# Designing a minibinder for the Shigella type 3 secretion pilotin

The target is the type 3 secretion system pilotin from Shigella flexneri.

Target sequence: CALKSSSNSEKEWHIVPVSKDYFSIPNDLLWSFNTTNKSINVYSKCISGKAVYSFNAGKFMGNFNVKEVDGCFMDAQKIAIDKLFSMLKDGVVLKGNKINDTILIEKDGEVKLKLIRGI

Starting binder sequence: NHLTEEEKEELLDEKEDYKILFEISFSEYQAYKKTGEGDEETIEMLKIMFQKYQRIIKSIEKKLAQ

Modelled complex:
Amino acid sequence: CALKSSSNSEKEWHIVPVSKDYFSIPNDLLWSFNTTNKSINVYSKCISGKAVYSFNAGKFMGNFNVKEVDGCFMDAQKIAIDKLFSMLKDGVVLKGNKINDTILIEKDGEVKLKLIRGI
Amino acid sequence: NHLTEEEKEELLDEKEDYKILFEISFSEYQAYKKTGEGDEETIEMLKIMFQKYQRIIKSIEKKLAQ
């Protein structure tokens, strides 16, 4: 299965940490959505996480099938990645920013990460 | 059709962005309507947002259908 190229970052959402728990998140992770089949891909050269997602009363959930290249991440990066996928499996609130095409990812009333379009 | 392949790809990407933003704002609106706990100004703002996104999506679809 060929991975999609990451060289055109303008077509994907970039993950930007807000909470300290995610400060070690790799800075090259990208999100792509497919709203037709309700799928999401969170990926880089070192990892590909895929899920069918759901929105239910404002709660976004995705149970990711993750494939990772061995030895690509430092321990702190791996912990942050694992926390990200666990949080998404448990469920989060997504909120759109009406001006900047920004998506906030909130858990327990706190913004943990945000997604921004590659400009 | 008078769109280049590059222009078509850009419109499809833009459409996908607005579709996810629509889903987010509409889902938040539905949650507030269901619980009754949102204030009226926030609910009205969310309604304006997802209606705007829906209009943009339809405009893109019209351009793609030409």
């Amino acid at each position: 299965c060929a991975l999609k190229s990451s060289s055109n970052s303008e077509k994907e959402w970039h993950i930007v940490p807000v909470s300290k728990d995610y400060f070690s998140i790799p800075n090259d992770l990208l999100w792509s959505f497919n709203t037709t089949n309700k799928s999401i891909n969170v990926y880089s050269k070192c990892i590909s996480g895929k899920a069918v997602y759901s929105f239910n009363a404002g709660k976004f959930m995705g149970n990711f099938n993750v494939k990772e290249v061995d030895g690509c991440f430092m321990d702190a990066q791996k912990i942050a990645i694992d926390k990200l996928f666990s949080m998404l499996k448990d469920g989060v609130v997504l909120k759109g920013n009406k001006i900047n095409d920004t998506i906030l990812i909130e858990k327990d009333g706190e913004v943990k990460l945000k997604l921004i379009r590659g400009i | 059709n008078h769109l280049t392949e590059e222009e078509k790809e850009e419109l499809l990407d833009e459409k996908e962005d607005y579709k996810i933003l629509f889903e987010i704002s509409f889902s938040e609106y539905q949650a507030y309507k269901k619980t009754g706990e949102g204030d009226e100004e926030t609910i009205e703002m969310l309604k304006i947002m997802f209606q705007k996104y829906q209009r943009i999506i339809k405009s893109i679809e019209k351009k793609l259908a030409q």

Every structure and change in binding described here is a computed prediction, with no measurement behind it.

## Binder position 16 and the target's T35 loop

The first step is E16N, in helix 1 of the binder. E16 hydrogen bonds to both the backbone and the side chain of target T35. Predicted binding outlook for E16N: likely positive. Asparagine makes the same bonds, while binder E23 and S27 lose some packing, so the contacts don't explain the gain. A shorter, neutral side chain may simply fit more comfortably. This design becomes the baseline, the best so far, on which the next step builds.

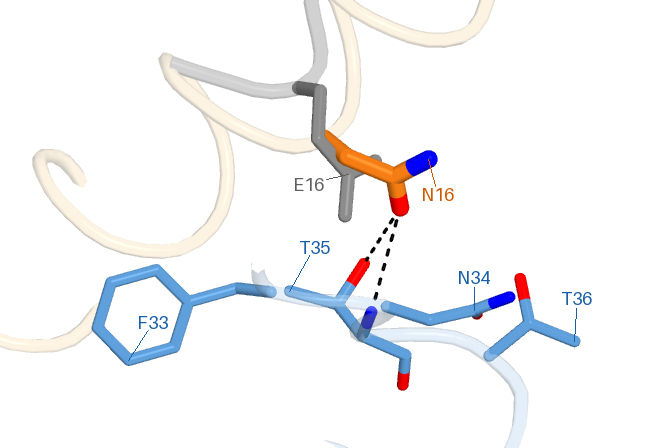
E16N, with the old side chain in gray, the new one in orange, and target F33, N34, T35 and T36 in blue. Dashes in these pictures mark polar contacts in a single prediction; some don't hold up in repeat predictions, and the text doesn't count them.

Step two combines L12K, N16E and E28Q. L12 has no steady partner, N16 bonds to target T35, and E28 rests against target K95 while hydrogen bonding to the backbone of G96. What the trio does to predicted binding is weaken it. The binder shifts, Q28 only grazes the target, and binder S27 loses its bond to the backbone of target G58. E16 still bonds to target T35. Undoing step one and loosening position 28 could both contribute, and the baseline stays.

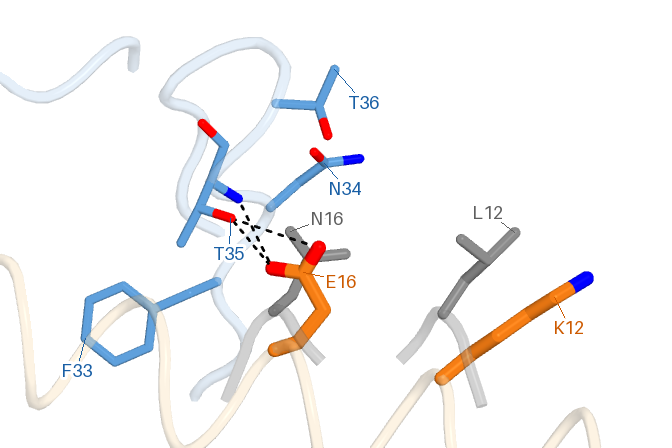
N16E and L12K, with target F33, N34, T35 and T36.

Next, N16E joins E41Y and K52S in helix 2. N16 holds target T35, E41 has no regular contact, and K52 forms a salt bridge with target D101. My guess from the prediction is that these mutations greatly weaken binding. The binder can no longer be placed reliably, leaving no new contacts to read. Removing the lysine's charge may matter, but no mutation can be singled out, and none is kept.

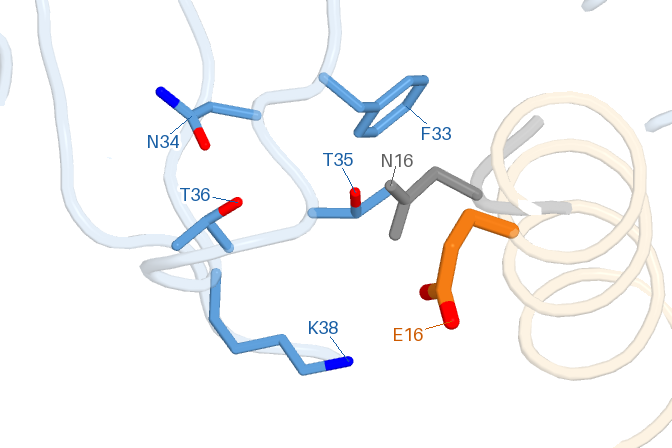
N16E, with target F33, N34, T35, T36 and K38.

Step four tries N16E and E28Q with T42E. N16 bonds to target T35, E28 meets target K95 and G96, and T42 lacks a steady partner. Computed binding outlook: likely neutral. Q28 again makes only glancing contact, but in the shifted pose E16 also leans on target N34, and binder E6, E7 and E10 reach the target's N-terminus. Those additions may offset the losses. The baseline is unchanged.

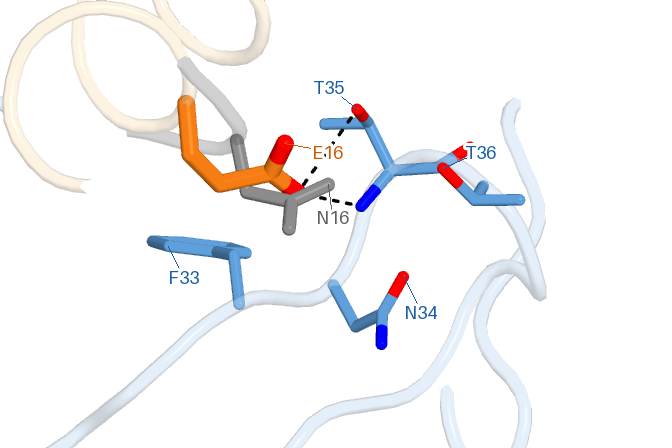
N16E, shown with target F33 through T36.

## Around target W13 and R117

Step five brings D17F, E28R and M49E. D17 touches and hydrogen bonds to target W13 and forms a salt bridge with R117. E28 contacts target K95 and G96, and M49 lies against target G96 and K98. What this set does to modelled binding is weaken it sharply, and it is dropped. No dependable pose emerges. Phenylalanine cannot replace aspartate's polar bonds, which is one possible cause, though the two charge changes cloud the picture.

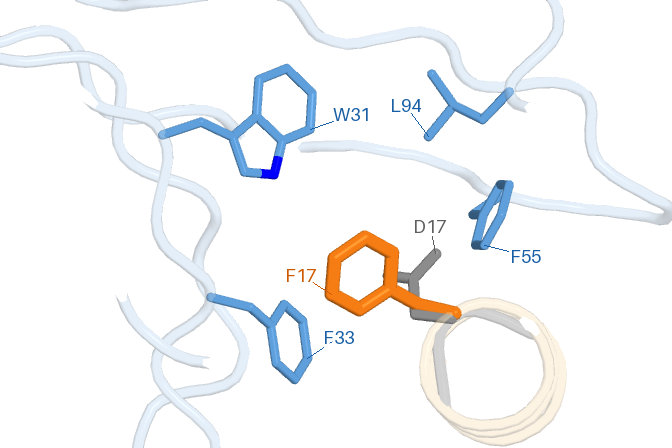
D17F, with the old binder overlaid on the new pose, and target W31, F33, F55 and L94.

D17T comes alone, replacing the aspartate that engages target W13 and R117. My guess is that it leaves predicted binding about unchanged. Threonine touches and hydrogen bonds to target R117 but lets go of W13. The binder shifts, and its E9 and D13 gain bonds to target S5 and K11. The salt bridge at position 17 seems replaceable, though the baseline keeps D17.

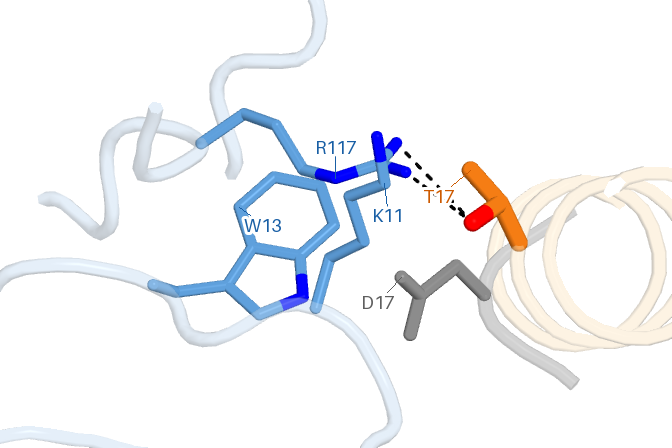
D17T, with target K11, W13 and R117.

Step seven is D17Q, E28Q and M45Y. D17 engages target W13 and R117, E28 meets target K95 and G96, and M45 rests on target K98. Expected binding outlook: likely neutral. The pose moves, yet Q17 stays against target W13 and hydrogen bonds to R117, while Q28 and Y45 still touch their respective lysines. Binder D13 takes over the salt bridge to target R117, perhaps compensating for the lost charge. Nothing carries forward.

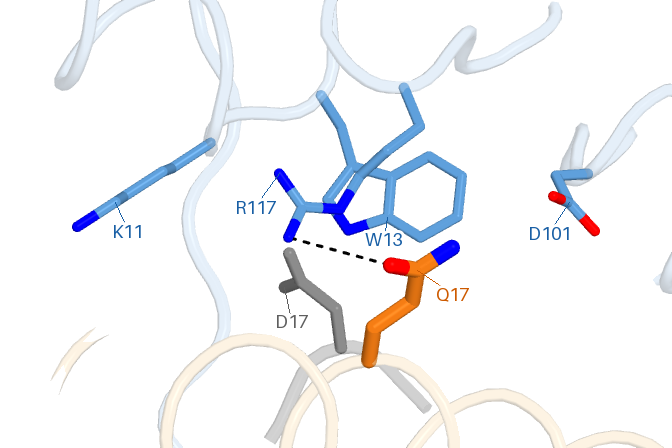
D17Q, with target K11, W13, D101 and R117.

## The start of helix 1 and the face of helix 2

Step eight, E9Q, changes a glutamate that forms a salt bridge with target K4. What E9Q does to computed binding is leave it much as it is. Q9 finds no steady partner, binder D13 gains a bond to target N8, and binder D17 loses its salt bridge. The charge pair with the target's N-terminus appears to be worth little, as is common for exposed salt bridges. The baseline holds.

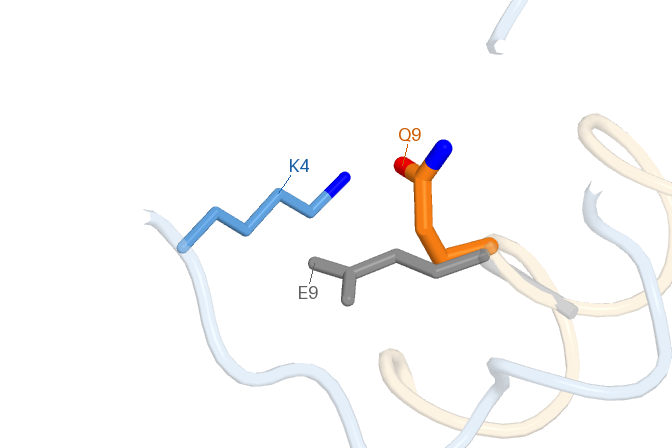
E9Q, with target K4.

Then come E28Y, M49G and K52H. E28 touches target K95 and G96, M49 lies on target G96 and K98, and K52 pairs with target D101. My guess from the modelling is that together they weaken binding severely. No trustworthy pose results, and the set is discarded. Changing so many partners of one target stretch may be too disruptive, and glycine can also destabilize a helix.

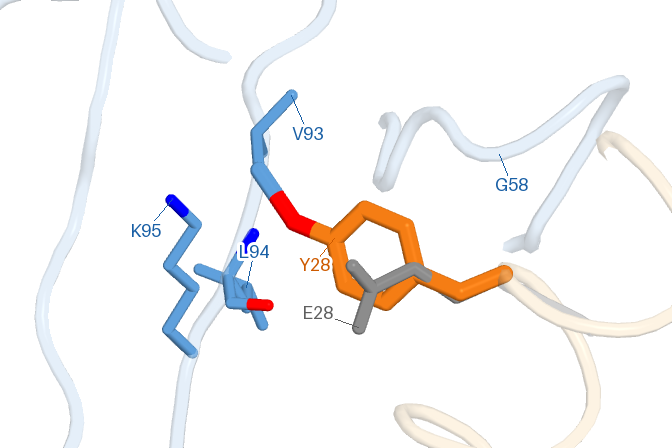
E28Y, with the old binder overlaid on the new pose, and target G58, V93, L94 and K95.

Step ten combines E6Q, E10Y and M49K. E6 brushes target L3 and K4, E10 has no lasting contact, and M49 sits against target G96 and K98. Predicted binding outlook: likely neutral. Q6 and Y10 find no steady partners, while K49 hydrogen bonds to the backbone of target G96. The binder shifts, gaining salt bridges through E5 and D13 but losing packing at L21. The trade seems even, and the baseline stays.

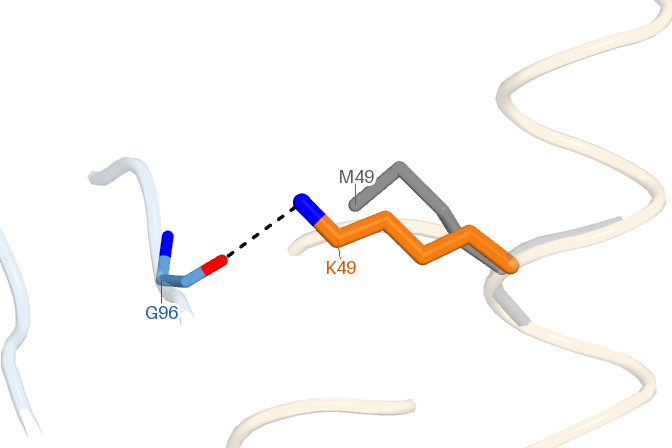
M49K, with the old binder overlaid on the new pose, and target G96.

## Helix 1 beside target K11 and T35

Step eleven makes E10L, Y18E and K19T. E10 has no regular partner, Y18 touches and hydrogen bonds to target R117, and K19 just grazes target T35. What these mutations do to predicted binding is strengthen it.

T19 settles against target T35, while L10 and E18 make no steady contact. In the shifted pose, binder I20 packs against target Y53 and binder E23 hydrogen bonds to it, although binder L21 and E28 lose contacts. The new seating may explain the gain, but no single mutation can take credit. All three join N16 in the baseline.

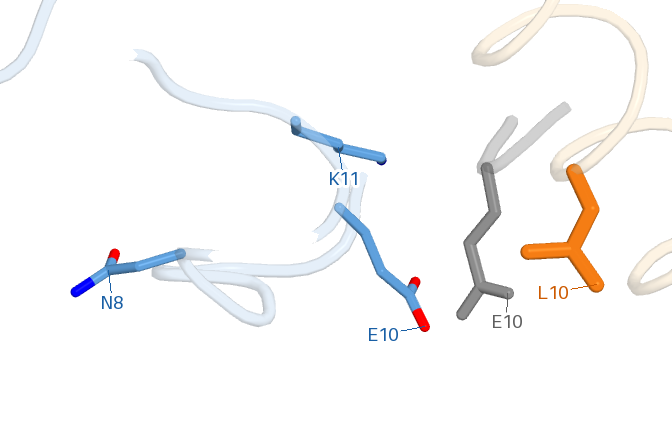
Binder mutation E10L, with the target's N8, E10 and K11.

Next are D13Q, N16T and E28D. D13 forms a salt bridge with target K11, N16 now bonds to the backbone of target F33 as well as to T35, and E28 rests on target K95. My guess is that this combination greatly weakens modelled binding. The binder's placement becomes uncertain, and the baseline stands. Threonine may be unable to mimic asparagine's amide, though the other two mutations could share the blame.

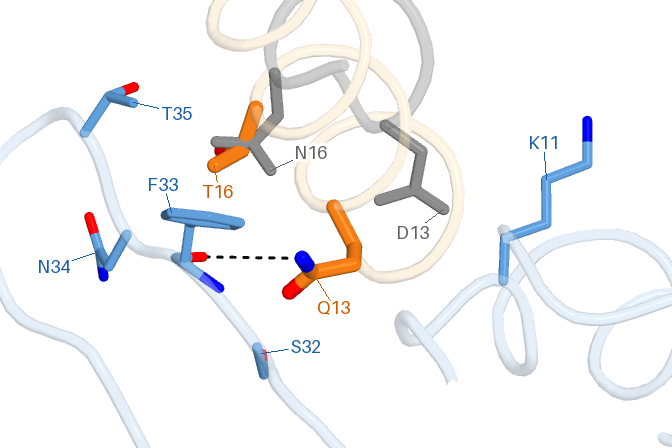
N16T and D13Q, with target K11, S32, F33, N34 and T35.

Step thirteen tests N16E alone, replacing the asparagine bonded to target F33 and T35. Computed binding outlook for N16E: likely negative. Glutamate keeps the bonds to target T35 and touches S9 and K11, but misses the F33 backbone. Binder I20 also leaves target Y53. Asparagine can both donate and accept hydrogen bonds, whereas charged glutamate only accepts, which may be why it suits this stretch of backbone better. N16 stays.

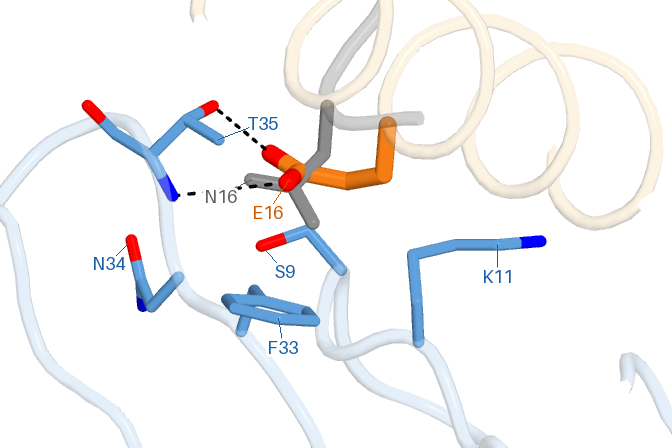
N16E, with target S9, K11, F33, N34 and T35.

## Helix 1 across the target's strands and loops

Step fourteen brings E9Q, L21F and E28R. E9 pairs with target K11, L21 hardly reaches target I103, and E28 lies along target K95. What the three do to predicted binding is strengthen it greatly.

F21 nestles against target W13, G96, N97, K98 and I103, and the binder's M49 and Y53 gain contacts with target N97. Q9 has no steady partner, and R28 still touches target K95 despite their like charges. An aromatic ring filling space that leucine left open is the most plausible explanation, though L21F is not tested alone. All three enter the baseline.

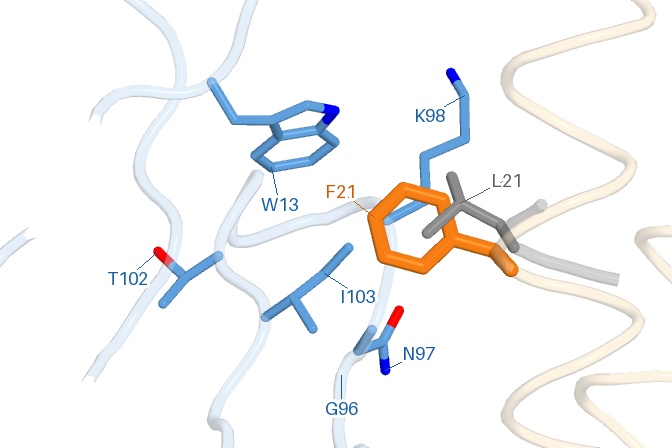
L21F, with target W13, G96, N97, K98, T102 and I103.

T19S trims a methyl group from the threonine resting on target T35. My guess is that it leaves computed binding essentially unchanged. Serine keeps that contact, suggesting the methyl adds little, and binder Q9 and D13 pick up hydrogen bonds to target S6 and S9. The baseline retains T19.

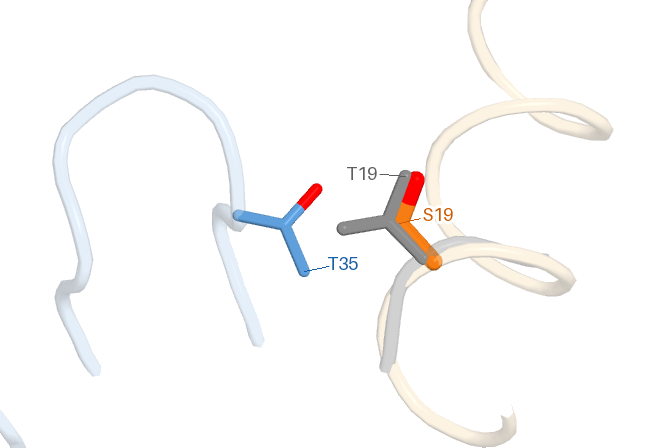
T19S, with target T35.

Step sixteen combines D13L, N16L and E23V. D13 touches target S9, and N16 bonds to target F33 and T35. E23 forms a salt bridge with target K38, hydrogen bonds to target Y53 and lies against F55. Predicted binding outlook: likely strongly negative. No reliable pose is found, and the set is dropped. These hydrophobic side chains cannot make the polar bonds of N16 and E23, a probable cause, although their separate effects are unknown.

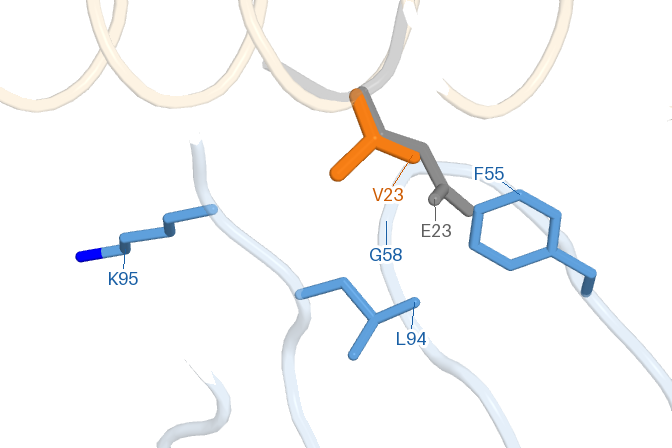
E23V, with the old binder overlaid on the new pose, and target F55, G58, L94 and K95.

## The whole interface

The best design is the baseline from step fourteen, carrying E9Q, E10L, E16N, Y18E, K19T, L21F and E28R. It is predicted to bind far better than the start, with a confidently modelled interface.

Final binder sequence: NHLTEEEKQLLLDEKNDETIFFEISFSRYQAYKKTGEGDEETIEMLKIMFQKYQRIIKSIEKKLAQ

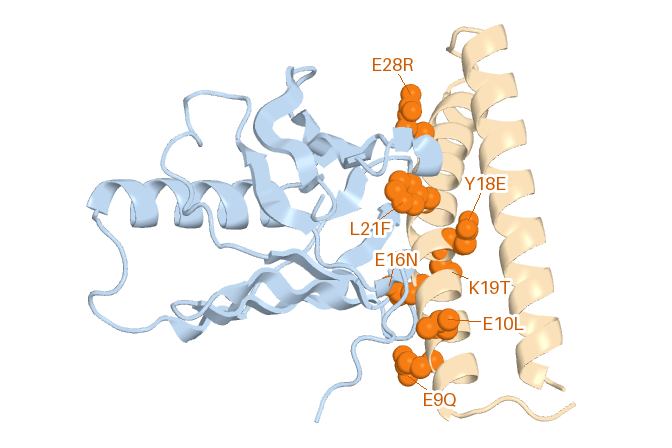
The final complex, with the target in pale blue, the binder in pale orange, and side chains that differ from the start as orange spheres.

The predictions favor a binder whose first helix presents a hydrophobic center. I20 meets target F33, T35, Y53 and F55, and I24 meets target F55, L94, K95 and I103, though neither isoleucine is varied here. At position 21, an aromatic ring appears well suited to the space between target W13 and the G96 to K98 loop.

Around that center, they favor well-placed polar groups. Asparagine at 16, facing target F33 and T35, has the cleanest support, beating glutamate in both direct comparisons. Binder E23 and D17 supply acids for target K38 and R117, although threonine or glutamine is tolerated at 17. Binder E18 pairs with target K98 in the final pose, binder S27 bonds to the backbone of target G58, and either threonine or serine serves at 19. In helix 2, M49 and Y53 support the target's N97 loop. Charge at position 9 seems dispensable, and position 28 need not be acidic.

The predictions argue against glutamate at 16 and against stripping polar groups from 13, 16 and 23 together. They also advise caution in changing 28 and 49 at once. Every large predicted loss comes from a triple mutation, so those warnings apply to combinations rather than to any one residue.